# Reading a minibinder's interface with a CAP domain protein

The starting design is a 68-residue minibinder whose strands and loops lie against a mostly loop-built surface of its target, a CAP domain-containing protein from Chitinophagaceae. All structures and binding changes here are computed, not measured.

Target sequence: MLQLVNATRKKGCQCGDTWYPSAPSVTWNDALEKAAMNHSSDMFAKKYFSHTSADGTKAGSRIDAAGYRWKFYGENIAMGYTNEKEVIEGWISSPGHCKNIMNPNFKEMGVANKGSYWTQEFGAK

Starting binder: MIIKKYPNYELAAKLNKNGKIKELMLRKKGGPVVKAFSYDEGKWIDAETEEPYTKKEALELFEKYVNQ

Co-folded model of the target and the binder:
């Protein structure tokens, strides 16, 4: 997971019609992973697909509740992929998701999956 | 429920308990959801960008996606 994301950030990436230059590597963060697992589990259990949780909360509040005091955050979600490589490649090929992957403000990342619901959280403190 | 079929994709709707459409998802047959919108307070929120759209605009974006 981290290796493919950081390889893409190091090389730069064409996100749709926009070229994003090389960005520094991100590191794994357990609180971001916890926020990602909580959201994927909620989507799986309650059968919805949205950045807005079933209780109406947004990604920033979920990340804060997981113990990550963000200055910046970004969230990618996906449904129906069967492995980490495919979901990351799917996000890279999708312009809006690719922009999150290439955002130079993000320093940390976590990813989780539950029942083919994937959540990727990016952050900076 | 599936509301429209294309050669390689299906457009599905998820309904709430009152029979109103809450989500629209374009899925590759046998594969992942490739474009989706969820209803929120009169707007259709793009799962990729989080930008708000009208229902008409969301349906047009599905057509654009499948025809490229």
């Amino acid at each position: 997971m981290l290796q493919l994301v950081n390889a893409t950030r190091k090389k730069g990436c064409q996100c749709g019609d926009t070229w994003y230059p090389s960005a520094p590597s991100v590191t794994w963060n357990d609180a971001l992973e916890k926020a990602a697992m909580n959201h994927s589990s909620d989507m799986f259990a309650k059968k919805y697909f949205s950045h807005t949780s079933a209780d109406g909360t947004k990604a920033g509040s979920r990340i804060d509740a997981a113990g990550y005091r963000w200055k910046f955050y970004g969230e990618n979600i996906a449904m129906g992929y069967t492995n980490e490589k495919e979901v990351i490649e799917g996000w890279i090929s999708s312009p809006g998701h690719c922009k999150n992957i290439m955002n130079p403000n993000f320093k940390e990342m976590g990813v989780a999956n539950k029942g083919s619901y994937w959540t990727q959280e990016f952050g900076a403190k | 429920m599936i509301i429209k079929k294309y050669p390689n994709y299906e457009l599905a709707a998820k309904l709430n308990k009152n029979g109103k459409i809450k989500e629209l998802m374009l899925r590759k047959k046998g594969g992942p959801v490739v474009k989706a919108f969820s209803y929120d307070e009169g707007k259709w929120i793009d799962a990729e960008t989080e930008e708000p759209y009208t229902k008409k605009e969301a349906l047009e974006l599905f057509e654009k996606y499948v025809n490229q």

Binder Glu23, Ala36 and Ala47 gather around target Phe49, while binder Val33 pairs backbone to backbone with target Met79. Binder Ser38 hydrogen-bonds to target Ser50, Asp40 forms a salt bridge with target Lys58, and Glu48 reaches target Ser94, Gly96 and His97.

Each variant mutates the best binder so far, called the template, and is compared with it.

## Variant 1

Problem: What does Arg27Phe + Asp40Glu do to the starting design?

Solution: Predicted binding is much stronger, and this becomes the template. On strand 4, Asp40 paired with target Lys58; the longer Glu40 keeps the charge and hydrogen-bonds to target Ser50 and Thr52. Arg27 only grazed the target, and Phe27 makes no lasting contact. The extra reach at 40 is the likelier cause, though neither mutation is tested alone.

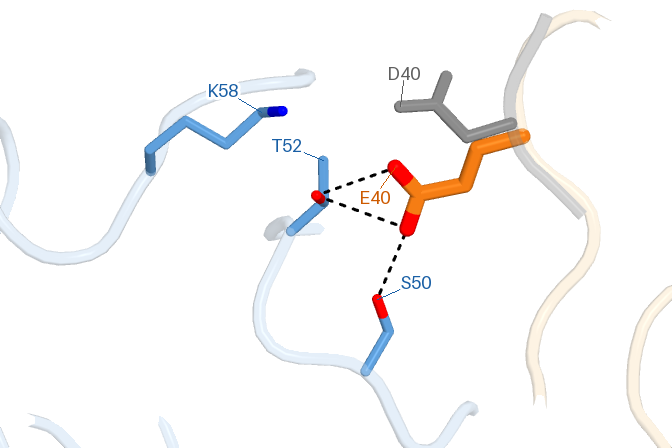
Asp40Glu beside target Ser50, Thr52 and Lys58, with the old side chain gray, the new one orange and target residues blue. Here and below, any dashes link polar atoms that lie close in one sampled model; the discussion ignores those that don't recur across predictions.

## Variant 2

Problem: How does Met25Phe + Ser38Pro + Glu50Asp compare?

Solution: Predicted binding weakens, so the template stays. Pro38 rests against target Ser50 but loses serine's hydrogen bond and, lacking a backbone NH, may disturb strand 4. Phe25 loses methionine's faint touch on target Met79, while Asp50 still meets target His51.

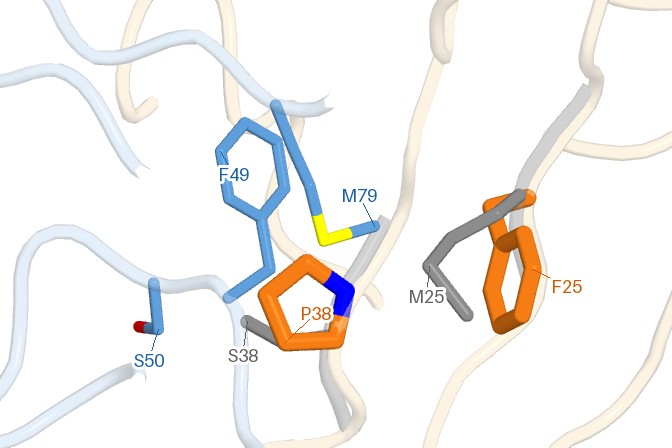
Ser38Pro and Met25Phe near target Phe49, Ser50 and Met79.

## Variant 3

Problem: What follows from Glu40Asn + Glu50Gly?

Solution: Binding is predicted to be much weaker, and both are dropped. No reliable pose emerges. Asparagine is shorter than the glutamate that reached target Ser50 and Thr52, and uncharged; glycine removes the side chain that lay against target His51. Either could matter.

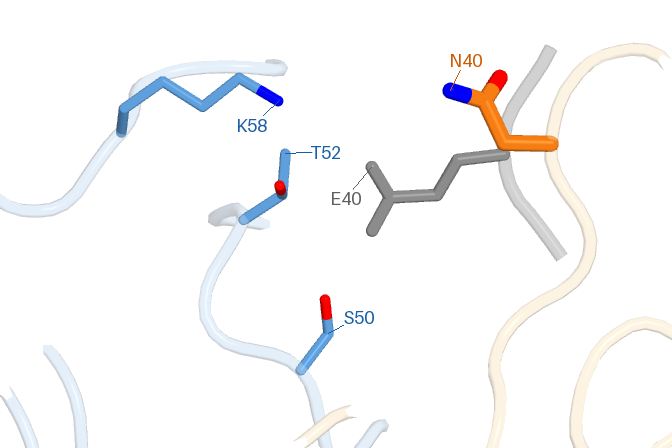
Glu40Asn with target Ser50, Thr52 and Lys58.

## Variant 4

Problem: How does Lys14Arg + Ser38Thr + Glu40Leu fare?

Solution: Predicted binding is far weaker, leaving the template unchanged. Where Lys14 brushed target Lys47, Arg14 hydrogen-bonds to its backbone and to target Tyr117. Thr38 shifts its hydrogen bond from target Ser50 to the Phe49 backbone. Leu40 cannot make glutamate's hydrogen bonds, a loss that may outweigh the new contacts.

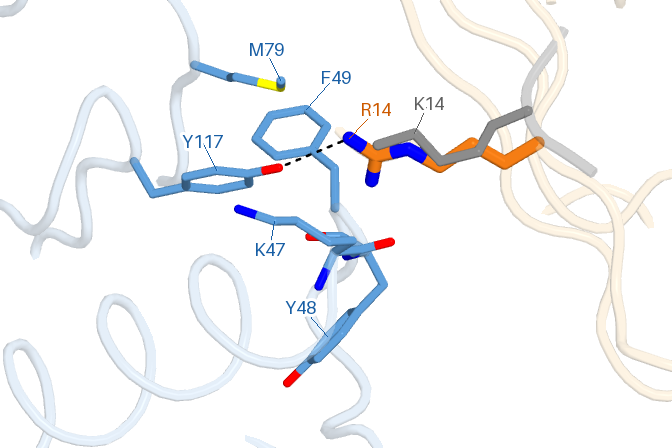
Lys14Arg near target Lys47, Tyr48, Phe49, Met79 and Tyr117.

## Variant 5

Problem: What is the effect of Glu23Ala + Ala47Thr?

Solution: Predicted binding is about the same, and the template stands. Ala23 gives up contact with target Tyr48 and Phe49, including a hydrogen bond. In a binder loop, Thr47 keeps alanine's contacts with target Phe49 and His51 and adds Ile77. A loss and a gain may cancel.

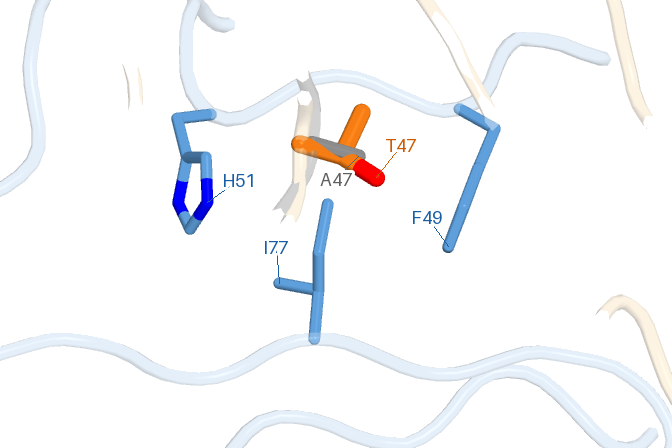
Ala47Thr beside target Phe49, His51 and Ile77.

## Variant 6

Problem: Where does Lys14His + Glu23Ile + Glu40Gln + Glu48Asp lead?

Solution: It gives much weaker predicted binding and is discarded. With no dependable pose, the cause is uncertain. Ile23 has no side-chain group to bond with the target's Phe49 backbone, Gln40 lacks the charge, and the shorter Asp48 may fall short of target Ser94 and Gly96.

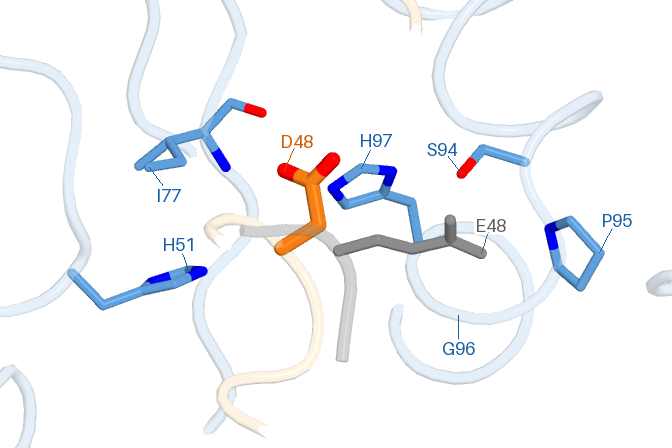
Glu48Asp overlaid on the template's pose, near target Ser94, Gly96 and His97.

## Variant 7

Problem: What happens with Glu23Asn + Val33Leu?

Solution: Predicted binding is much weaker, so the template remains. Asn23 keeps the hydrogen bond to the target's Phe49 backbone but leaves Tyr48. Leu33 retains valine's contacts with target Met79 and adds Phe49. These contacts do not explain so large a drop.

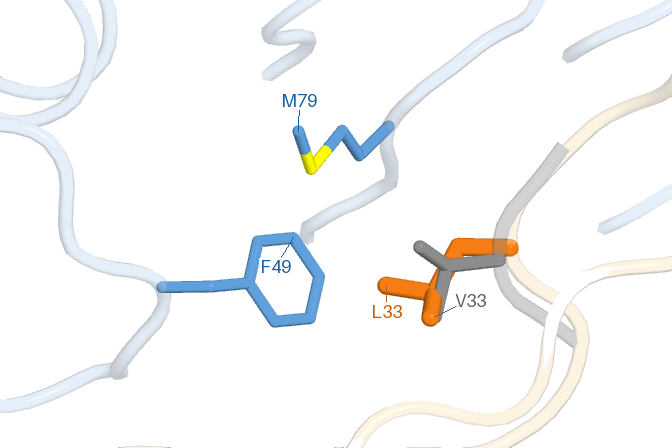
Val33Leu with target Phe49 and Met79.

## Variant 8

Problem: What comes of Lys14Phe + Glu23Asn + Ala47Thr?

Solution: Predicted binding is stronger, and all three enter the template. On strand 2, where lysine made only glancing contact, Phe14 lies against target Lys47, Tyr48, Met79 and Tyr117, a largely aromatic and nonpolar patch suited to a ring. Asn23 keeps the bond to target Phe49, and Thr47 again reaches target Ile77. Binder Lys22 now hydrogen-bonds to the backbone of target Lys46 and Lys47. Phe14 plausibly contributes, but its share is not isolated.

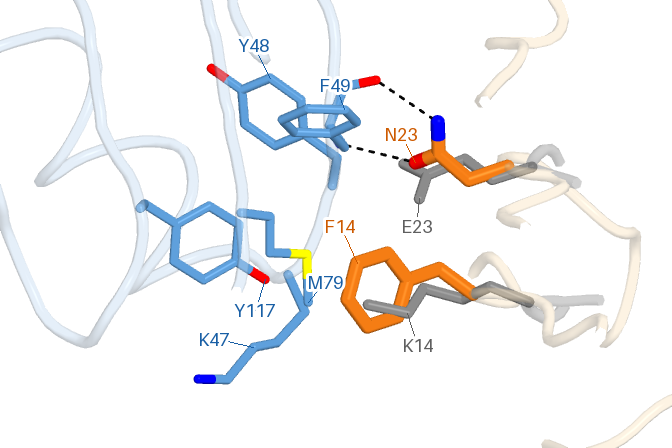
Lys14Phe and Glu23Asn near target Lys47, Tyr48, Phe49, Met79 and Tyr117.

## Variant 9

Problem: How does the template respond to Glu40Ile + Glu48Leu?

Solution: Predicted binding becomes far weaker, and neither is kept. Ile40 touches target Thr52 but loses the hydrogen bonds and the template's salt bridge to target Lys58. Leu48 still lies against target Gly96 and His97, without bonding to Ser94 or the Gly96 backbone. Nonpolar contact seems a poor substitute at these polar sites.

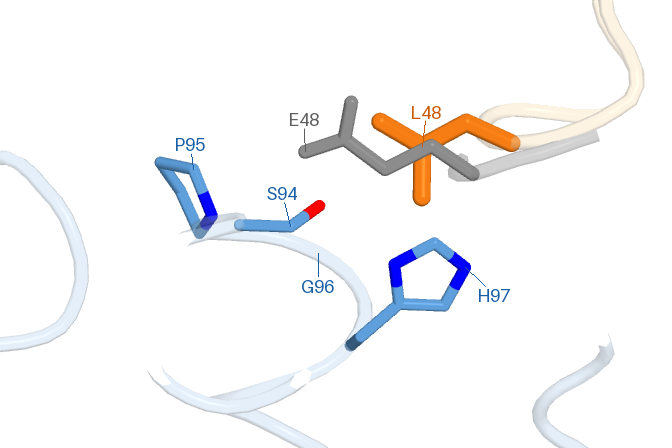
Glu48Leu beside target Ser94, Pro95, Gly96 and His97.

## Variant 10

Problem: What does Pro32Phe + Ser38Asn change?

Solution: Much weaker binding is predicted, with no trustworthy pose, and the template holds. Pro32 sat against target Gly80 and Tyr81, and Ser38 against target Ser50. Both replacements are larger and could crowd these contacts; losing proline may also loosen the binder loop.

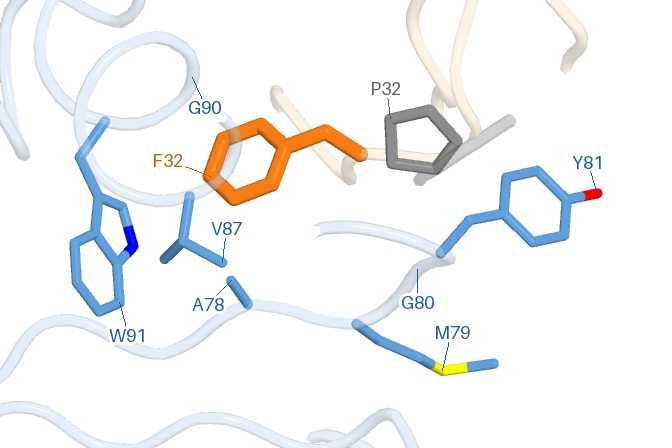
Pro32Phe near target Met79, Gly80, Tyr81 and Trp91.

## Variant 11

Problem: How does Lys22Met + Ser38Gln + Glu40Met + Glu50Arg perform?

Solution: Predicted binding is far weaker, and the set is dropped. The complex cannot be modelled with confidence. The methionines remove the groups that bonded to target Lys46 and Lys47 (from 22) and Ser50, Thr52 and Lys58 (from 40). Gln38 adds bulk, and Arg50 reverses the charge beside target His51.

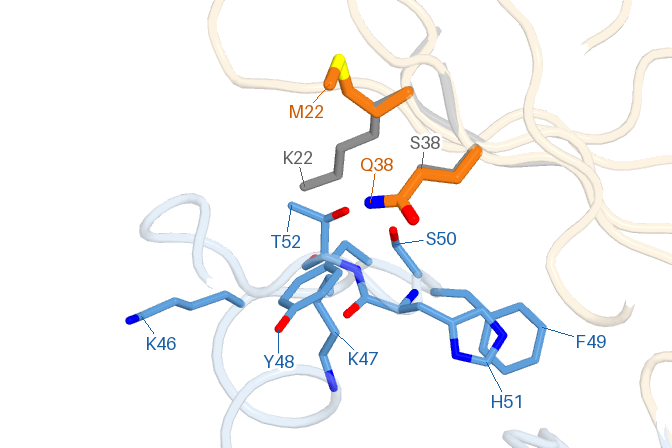
Ser38Gln and Lys22Met overlaid on the template's pose, along target Lys46 to Thr52.

## Variant 12

Problem: What results from Asn23Ile + Pro32Asn + Val33Ile + Thr47Glu?

Solution: The template stays, as predicted binding is much weaker. No firm pose shows why. Ile23 lacks the amide that bonded to target Phe49, positions 32 and 33 alter the loop along target Met79 to Tyr81, and Glu47 would bring charge against nonpolar target Phe49 and Ile77.

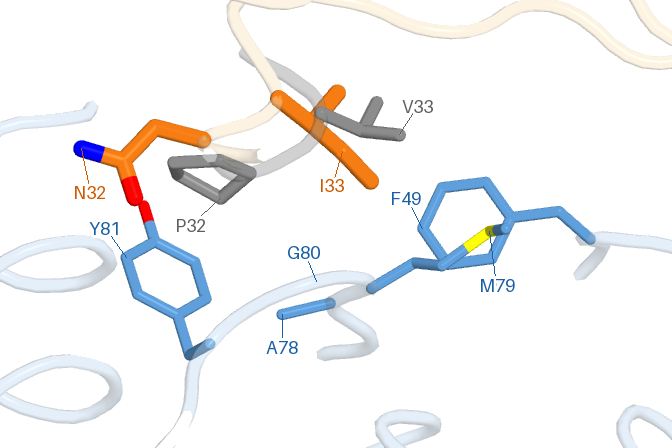
Val33Ile and Pro32Asn overlaid on the template's pose, near target Phe49, Met79, Gly80 and Tyr81.

## Variant 13

Problem: What about Asn23Ile + Thr47Ala + Glu48Gln?

Solution: Binding is expected to be far weaker, and nothing carries forward. The pose is uncertain. Ala47 served in earlier templates, so suspicion falls more on losing the amide at 23, facing target Phe49, or the charge at 48, facing target Ser94, Gly96 and His97.

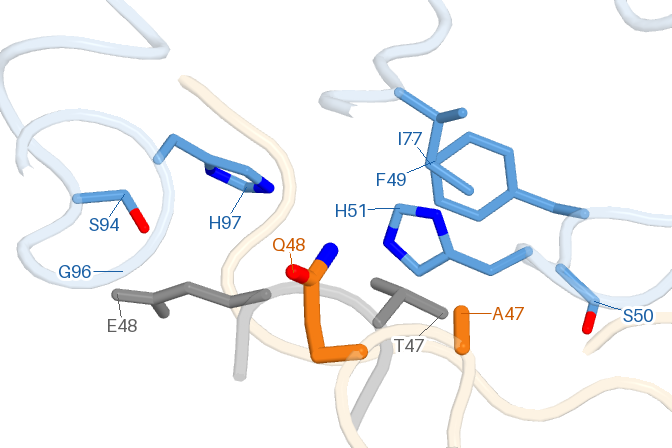
Glu48Gln and Thr47Ala with target Phe49, His51, Ile77, Ser94, Gly96 and His97.

## Variant 14

Problem: How does Lys22Asn + Gly31Pro + Ala36Arg + Ser38Phe turn out?

Solution: Predicted binding is much weaker, so all four are set aside. No convincing pose forms. Small Ala36 and Ser38 lay against target Phe49 and Ser50, where arginine and phenylalanine may not fit. Asn22 also shortens the reach toward target Lys46 and Lys47, and Pro31 restricts the loop near target Gly80.

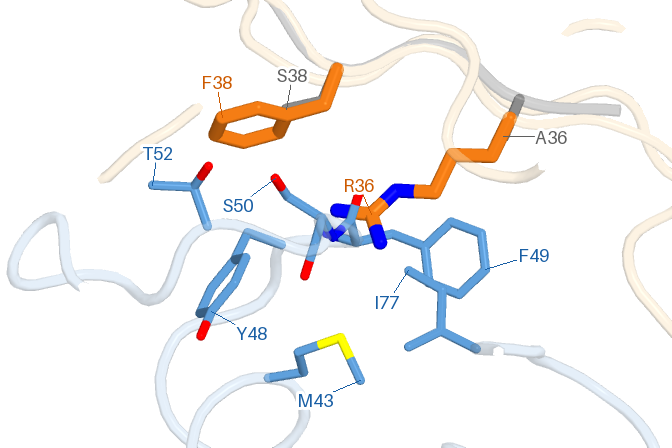
Ala36Arg and Ser38Phe overlaid on the template's pose, near target Tyr48, Phe49, Ser50 and Thr52.

## Variant 15

Problem: What does Lys5Arg + Asn16Asp + Val33Ala + Ser38Ala do?

Solution: Predicted binding strengthens, making this the template. Positions 5 and 16 have no lasting target contact before or after. Ala33 sheds valine's packing on target Met79 but keeps the backbone pairing; Ala38 rests on target Ser50 without serine's hydrogen bond. Binder Met25 now meets target Phe49. Smaller side chains may let the surfaces settle together, though the contacts alone do not explain the gain.

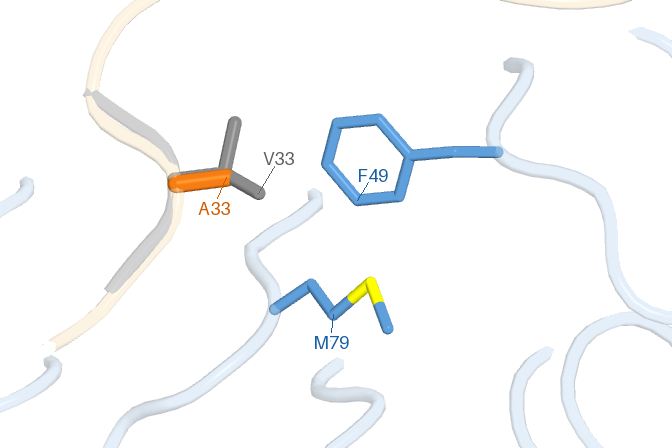
Val33Ala beside target Phe49 and Met79.

## Variant 16

Problem: What is the outcome of Ala36Leu + Glu48Gln?

Solution: Predicted binding is far weaker, and both are rejected. The pose is unreliable. Leucine may crowd target Phe49, where alanine fitted, and glutamine removes the charge near target Ser94, Gly96 and His97.

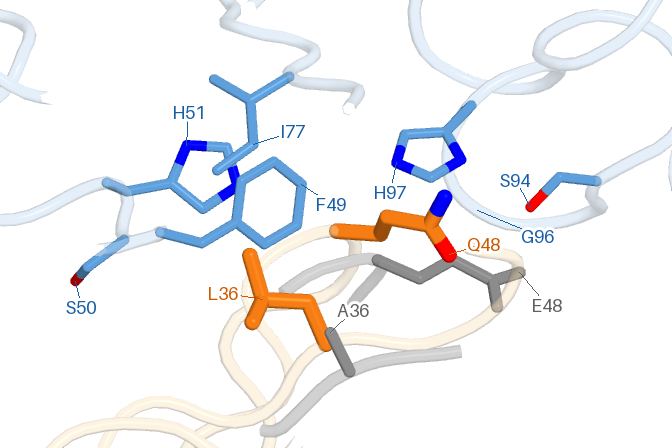
Glu48Gln and Ala36Leu with target Phe49, Ser50, Ser94, Gly96 and His97.

## What this target wants from a binder

Variant 15 is the overall best, combining the mutations of variants 1, 8 and 15. Its interface is confidently modelled, and its predicted binding is much stronger than the starting design's.

Final binder: MIIKRYPNYELAAFLDKNGKIKNLMLFKKGGPAVKAFAYEEGKWIDTETEEPYTKKEALELFEKYVNQ

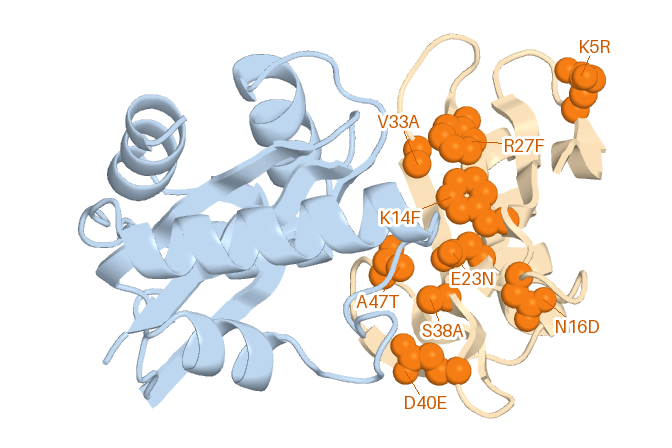
The final complex, target pale blue and binder pale orange, with side chains that differ from the start as orange spheres.

Because the mutations come in groups, preferences at single positions are inferences. The predictions favor glutamate at binder position 40, facing target Ser50, Thr52 and Lys58, and at 48, facing target Ser94, Gly96 and His97. Every variant that replaces either has much weaker predicted binding.

They also favor aromatic side chains at binder 14, against target Tyr48 and Met79, and at 27, which ends up against Met79. Target Phe49 is enclosed by binder Met25, Ala36, Thr47 and a hydrogen-bonding side chain at 23. Binder Pro32 covers target Gly80 and Tyr81, Lys22 lies on target Tyr48, and Glu50 on target His51.

Binder positions 33, 36 and 38 do best when small, with the backbone of 33 paired to target Met79. The predictions argue against bulk at those three sites, and against neutral side chains at 40 and 48.